# Mutating a minibinder against the ribonuclease P protein

A phenylalanine on a helix near the N-terminus is the landmark of this site, with threonines beside it and several arginines nearby. The target is the ribonuclease P protein component of an Actinomycetota bacterium, part of the enzyme that trims the 5′ ends of precursor tRNAs.

Target sequence: MIGRLQRRSDFTRLTEEGTYVRFGGLWCRMIADSHLEQPQVGYAIGRSFGGAVQRNRMRRRLRVLLHTHADQLRPGLYLVGAQTSLLTASPADLGRAVDGLLHGITKHYE

Starting binder, a 63-residue minibinder: EEEILELIRKRFNELKESGNDEELFQYLSAVAQIAKKGSDDLSELVKELEDEFYKEHGIELED

In silico complex, binder last:
């Protein structure tokens, strides 16, 4: 189960102390925190991705892919963003980028 | 001191206009880490810039 990053204090924690992971045009700022019930994820998709429709589409694509692999994420805070090169990524290319990002994230748990 | 704060705001705006969201966040994060080490004026600026970053990226935050 994945929740939404919503608390201002949680975002401030991410900006001040989080760890970066990068793969394939995706980036993530993260803090693992076992006191949370589930992963809390925010999607940093800005105006460089185009209009609201295009931005919402990218957020949905990333959300679906992360929910598919939710069991790989430990409770914590996660801000996920994408370089604009991914705007036209095929489903397969985006899926590989997410897989690589998750591999990098799970290495930090160990 | 005010001149330094204005330079930081100017750089944040330049990065925002360039559309490179990763670099913008990395800059904001670097400034926030410096502010945590002891500047009240910089900490207030960081709060303003964090709010702007959220708004620009469609992230709805709750207190």
């Amino acid at each position: 189960m994945i929740g939404r990053l919503q608390r201002r204090s949680d975002f401030t924690r991410l900006t001040e102390e989080g760890t970066y992971v990068r793969f394939g045009g995706l980036w993530c700022r993260m803090i693992a925190d076992s006191h949370l019930e589930q992963p809390q994820v925010g999607y940093a998709i800005g105006r460089s991705f185009g209009g609201a429709v295009q931005r919402n589409r990218m957020r949905r694509r990333l959300r679906v892919l992360l929910h598919t692999h939710a069991d790989q994420l430990r409770p914590g805070l996660y801000l996920v963003g994408a370089q604009t090169s991914l705007l036209t990524a095929s489903p397969a290319d985006l899926g590989r980028a997410v897989d690589g990002l998750l591999h990098g994230i799970t290495k930090h748990y160990e | 001191e005010e001149e330094i704060l204005e330079l930081i705001r100017k750089r944040f705006n330049e990065l925002k206009e360039s559309g490179n969201d990763e670099e913008l966040f990395q800059y904001l994060s670097a400034v926030a880490q410096i502010a945590k080490k002891g500047s009240d004026d910089l900490s207030e600026l960081v709060k303003e810039l964090e709010d702007e970053f959220y708004k620009e990226h469609g992230i709805e935050l709750e207190d």

Every structure and outcome below comes from a prediction model, and nothing has been measured. All mutations are in the binder, and each mutant is built on the best design so far and compared with it.

## 1. F53->H/Y54->A

Two neighboring aromatics in helix 3 become histidine and alanine. The starting design has no reliable placement on the target, so neither has known contacts. One would expect this mutant to bind more weakly than the start. Its position is also unresolved, and the two mutations cannot be judged separately.

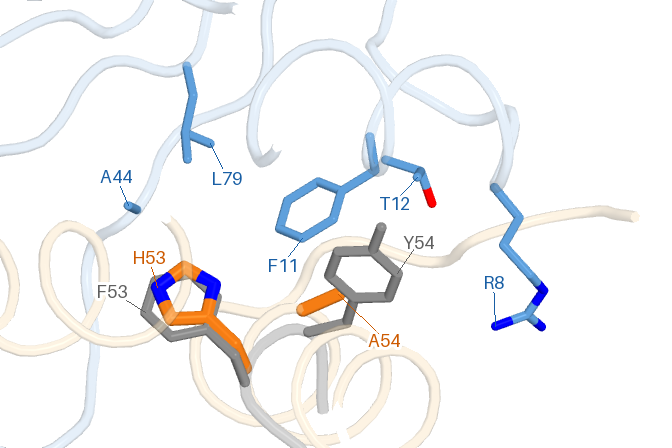
F53->H/Y54->A near target R8, F11, T12, A44 and L79, with old side chains in gray, new ones in orange and target residues in blue. Only one of the repeated predictions is pictured each time, with dashes for its possible hydrogen bonds; the discussion ignores those that don't recur across predictions.

## 2. Q33->H

Q33, a polar residue in helix 2 with no assignable partner, becomes histidine. Per the model, this probably impairs recognition of the target. The binder still does not dock convincingly, so contacts cannot say why.

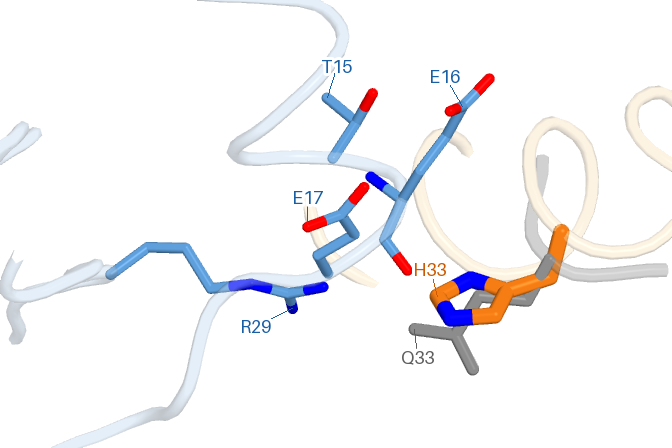
Q33->H with target T15, E16, E17 and R29.

## 3. A32->I

Next door, A32, also without known contacts, gains a larger, branched side chain. The prediction is essentially no change from the best design so far. Extra hydrophobic bulk here does not settle the binder into place.

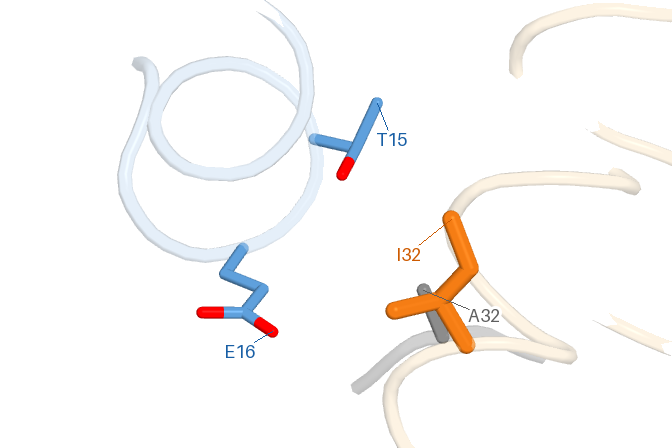
A32->I with target T15 and E16.

## 4. F25->H/L61->Y

F25 in helix 2 and L61 in the C-terminal tail, both unplaced, become more polar aromatics. The expected result is weaker binding. Losing hydrophobic character could matter, but there is no dependable complex in which to check.

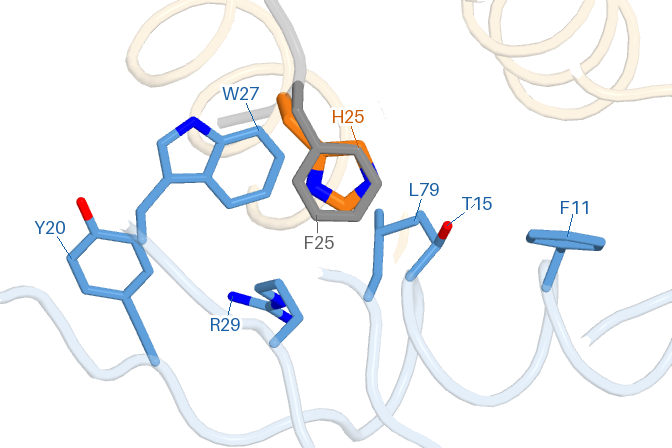
F25->H with target F11, T15, Y20, W27, R29 and L79.

## 5. S29->A/Q33->I

Two polar residues a turn apart on helix 2, neither with an established partner, become nonpolar. The model suggests that recognition probably suffers. Both lose side-chain hydrogen bonding, though the placement remains too uncertain to blame either.

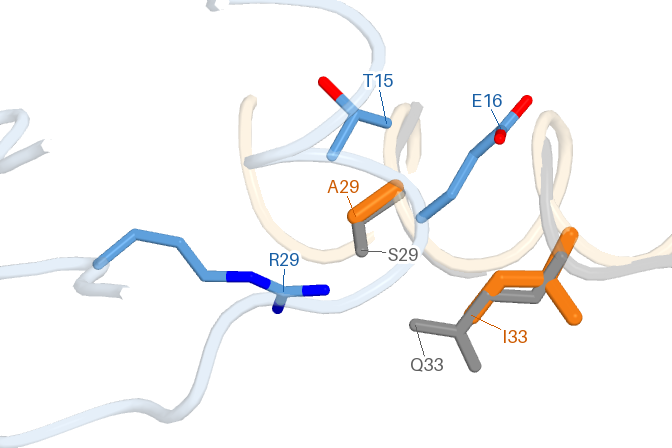
S29->A/Q33->I with target T15, E16 and R29.

## 6. E50->D

E50 in helix 3, whose contacts are unknown, keeps its charge but loses a methylene. This comes out as a predicted step back, again without a defined binding mode. Aspartate has less reach and favors helices less than glutamate, and either might contribute.

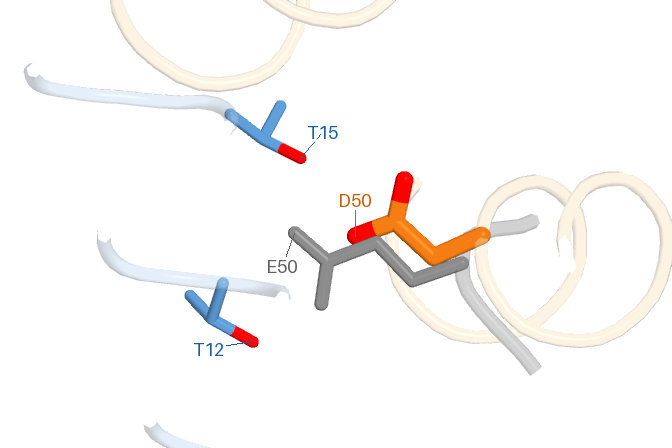
E50->D with target T12 and T15.

## 7. F53->H/E60->D

Histidine at 53 is now paired with a shorter acid in the tail; neither original residue has a known partner. One would expect looser binding than for the start. The docking stays ambiguous. Both mutants containing H53 fare worse, which casts suspicion on it without isolating it.

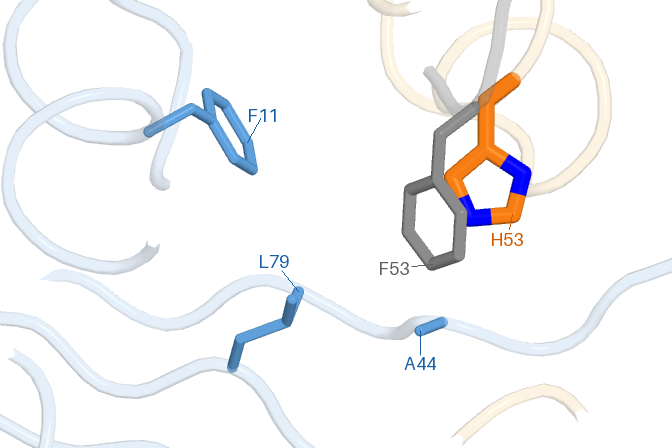
F53->H with target F11, A44 and L79.

## 8. G19->S/S29->A

G19, in the loop before helix 2, gains a side chain, while S29 loses its hydroxyl. Neither has assignable contacts. According to the model, recognition is probably impaired. No trustworthy complex emerges to explain it, and the effect of S29->A alone remains unknown.

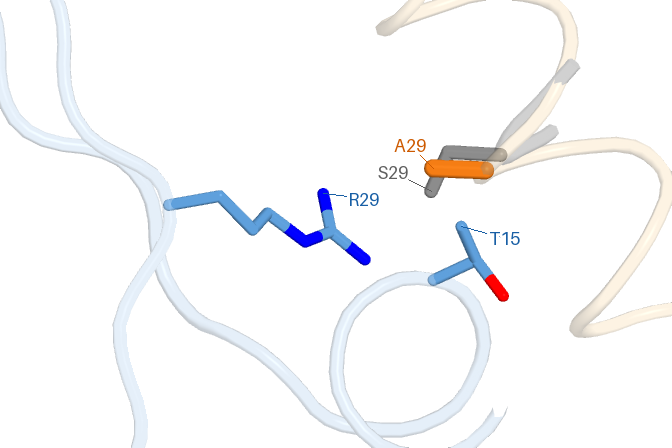
S29->A with target T15 and R29.

## 9. Y54->L

Y54 in helix 3, unplaced like the rest, changes alone to leucine. The prediction is a large improvement on the best design so far.

The binder now docks confidently, with L54 against target F11 and its neighbor F53 against target F11, A44 and L79. Leucine plausibly fits beside the F11 ring where the longer, polar-tipped tyrosine does not. Y54->L is carried forward.

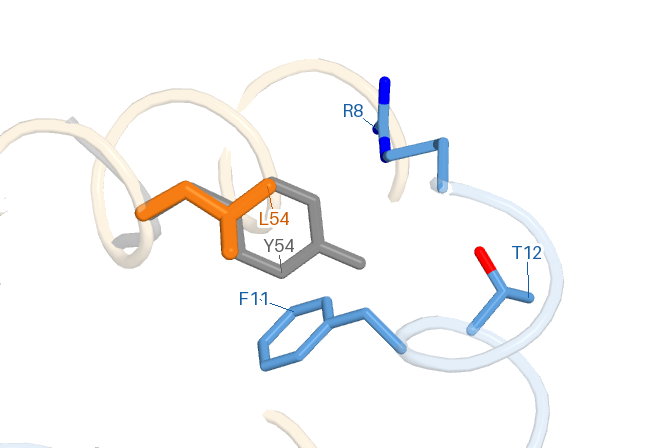
Y54->L with target R8, F11 and T12.

## 10. F53->Q

F53, which lies against target F11, A44 and L79, becomes glutamine. One would expect this mutant to bind far more weakly. The model can no longer place the binder with confidence. A polar amide is probably a poor cover for these nonpolar side chains.

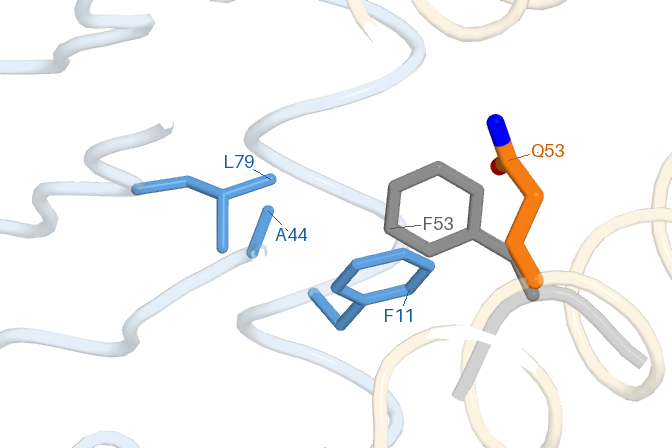
F53->Q with target F11, A44 and L79.

## 11. F53->M

The same ring, with the same partners, is replaced by flexible, hydrophobic methionine. Per the model, recognition is probably badly impaired.

M53 only grazes target F11. Binder L28 loses its packing on F11 and binder F25 loses target T15, and new polar contacts to target R29 and E17 do not compensate. Hydrophobicity alone seems insufficient; the patch appears to need a broad, flat ring.

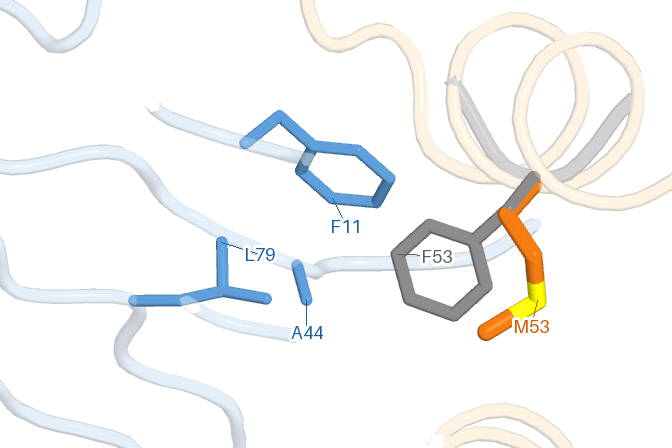
F53->M with target F11, A44 and L79.

## 12. L61->V

In the tail, L61 rests along target L5, Q6, R7 and R8, and is shortened to valine. The result is a predicted improvement.

V61 keeps the same partners, while binder E62 stops packing on target Q6, so contacts do not explain the gain. Valine favors extended backbones, which may suit a tail where E62 makes backbone hydrogen bonds with target Q6 and R8. L61->V joins Y54->L.

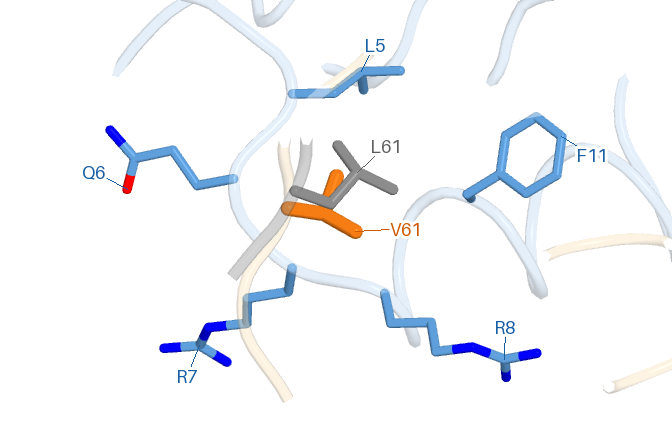
L61->V with target L5, Q6, R7, R8 and F11.

## 13. I59->H/E62->Q

I59 lightly brushes target L5, Y43 and L79, and E62 pairs through its backbone with target Q6 and R8. With histidine and glutamine in their places, one would expect much weaker binding.

H59 packs on target G42 and hydrogen bonds to the backbone of target Y43. Q62 keeps the backbone pairing, but binder V61 loses target L5 and R7. The histidine may displace the tail, or the lost charge may matter near the target's arginines; this pair cannot distinguish the two.

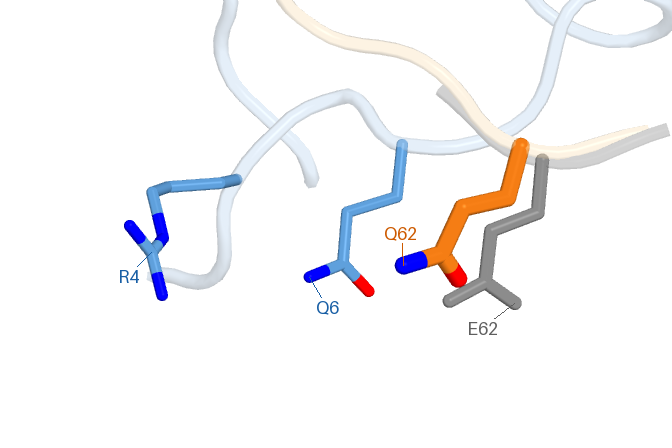
E62->Q with target R4 and Q6.

## 14. F53->V/E62->F

F53 on the target's F11, A44 and L79 patch becomes valine, and backbone-paired E62 becomes phenylalanine. The model indicates that recognition probably suffers severely.

V53 hardly reaches target F11, while F62 retains the backbone bonds. Binder F25 shifts from target T15 and R29 toward A44. Losing the ring at 53 could be reason enough, given the single mutants there, but removing the acid at 62 may add to it.

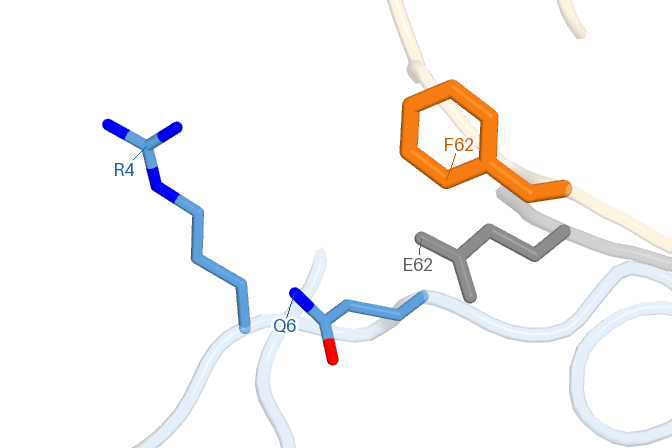
E62->F with target R4 and Q6.

## 15. I59->V

I59, in light contact with target L5, Y43 and L79, is trimmed by one carbon. This is a predicted regression from the best design so far.

V59 packs on target A44, and binder H57 gains contacts with target I45 and G46. However, binder L28, A32 and E50 all lose their packing on target T15. The shorter side chain may let the binder tilt away from the target helix.

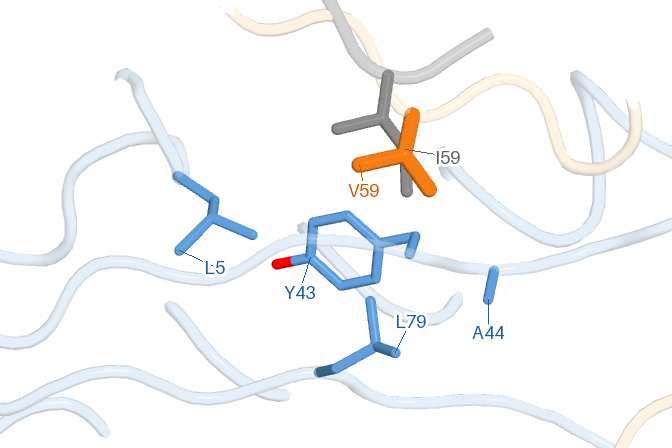
I59->V with target L5, Y43, A44 and L79.

## 16. D21->S/F25->M

In helix 2, D21 hydrogen bonds to the backbone of target G46, and F25 contacts target F11, T15, W27, R29 and L79. One would expect the serine and methionine version to bind more tightly.

S21 only skims target W27, A44 and G46, while M25 keeps all of the phenylalanine's partners. Binder K36 gains a salt bridge with target E17, binder H57 and I59 pack on target G46 and Y43 respectively, and binder V61 loses target L5. A smaller residue at 21 and a flexible one at 25 may let the binder settle better, though neither can take the credit alone. Both are carried forward.

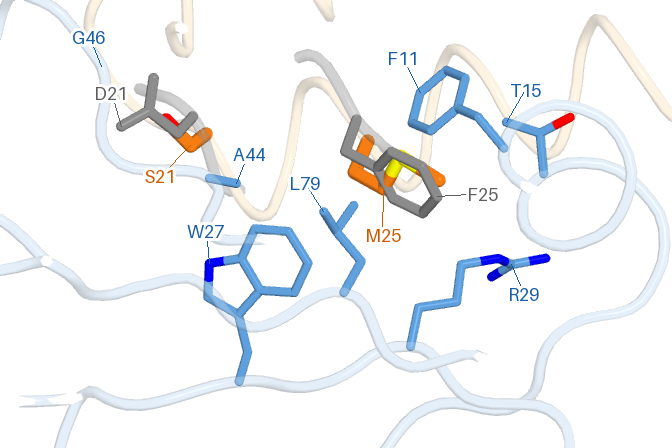
D21->S/F25->M with target F11, T15, W27, R29, A44, G46 and L79.

## 17. L54->W

L54, resting on target F11, becomes tryptophan. Per the model, this probably impairs recognition.

W54 reaches target R8 as well as F11, and binder I59 and V61 also come to touch F11. Meanwhile, binder M25 loses target F11 and L79, and binder L28 loses F11. The large ring probably pushes helix 2 off the hydrophobic patch, consistent with tyrosine's poor showing here.

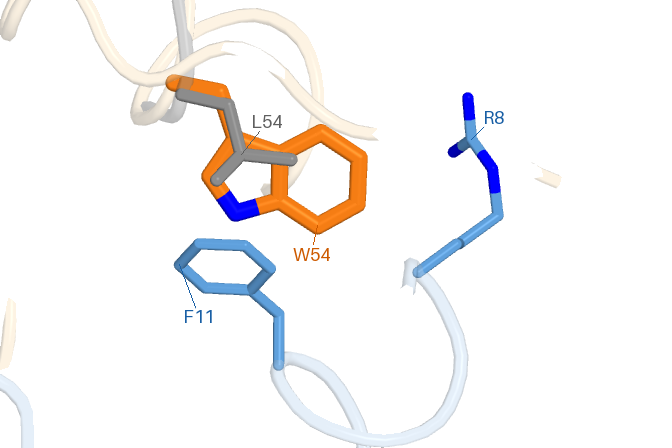
L54->W with target R8 and F11.

## The best design and what this target wants

The best design is mutant 16, carrying D21->S/F25->M/Y54->L/L61->V. It has a confidently modelled interface and is predicted to bind far better than the start.

Final sequence: EEEILELIRKRFNELKESGNSEELMQYLSAVAQIAKKGSDDLSELVKELEDEFLKEHGIEVED

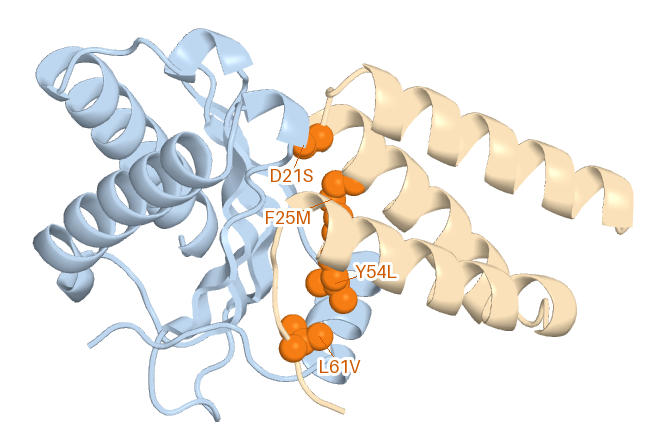
The whole final complex, with the target in pale blue, the binder in pale orange and side chains that differ from the start as orange spheres.

The predictions favor a hydrophobic cluster around target F11, built from binder M25, L28, F53 and L54. Keep phenylalanine at 53, where it also covers target A44 and L79, and use a medium-sized aliphatic such as leucine at 54. Methionine suits 25, at least alongside serine at 21. In the tail, the model prefers isoleucine at 59 and valine at 61, with the backbone of E62 paired to target Q6 and R8.

Polar contacts surround this core. Binder E22, E50 and E56 form salt bridges with target R22, R8 and R47 respectively, binder D51 also pairs with R8, and binder K36 meets target E17. Binder E50 and S29 hydrogen bond to target T15. These are modelled features whose individual worth was not tested in a docked design.

The predictions argue against polar or non-aromatic replacements at 53, large aromatics at 54 and shortening 59. Above all, they disfavor gaining peripheral contacts at the cost of packing on target F11 and T15.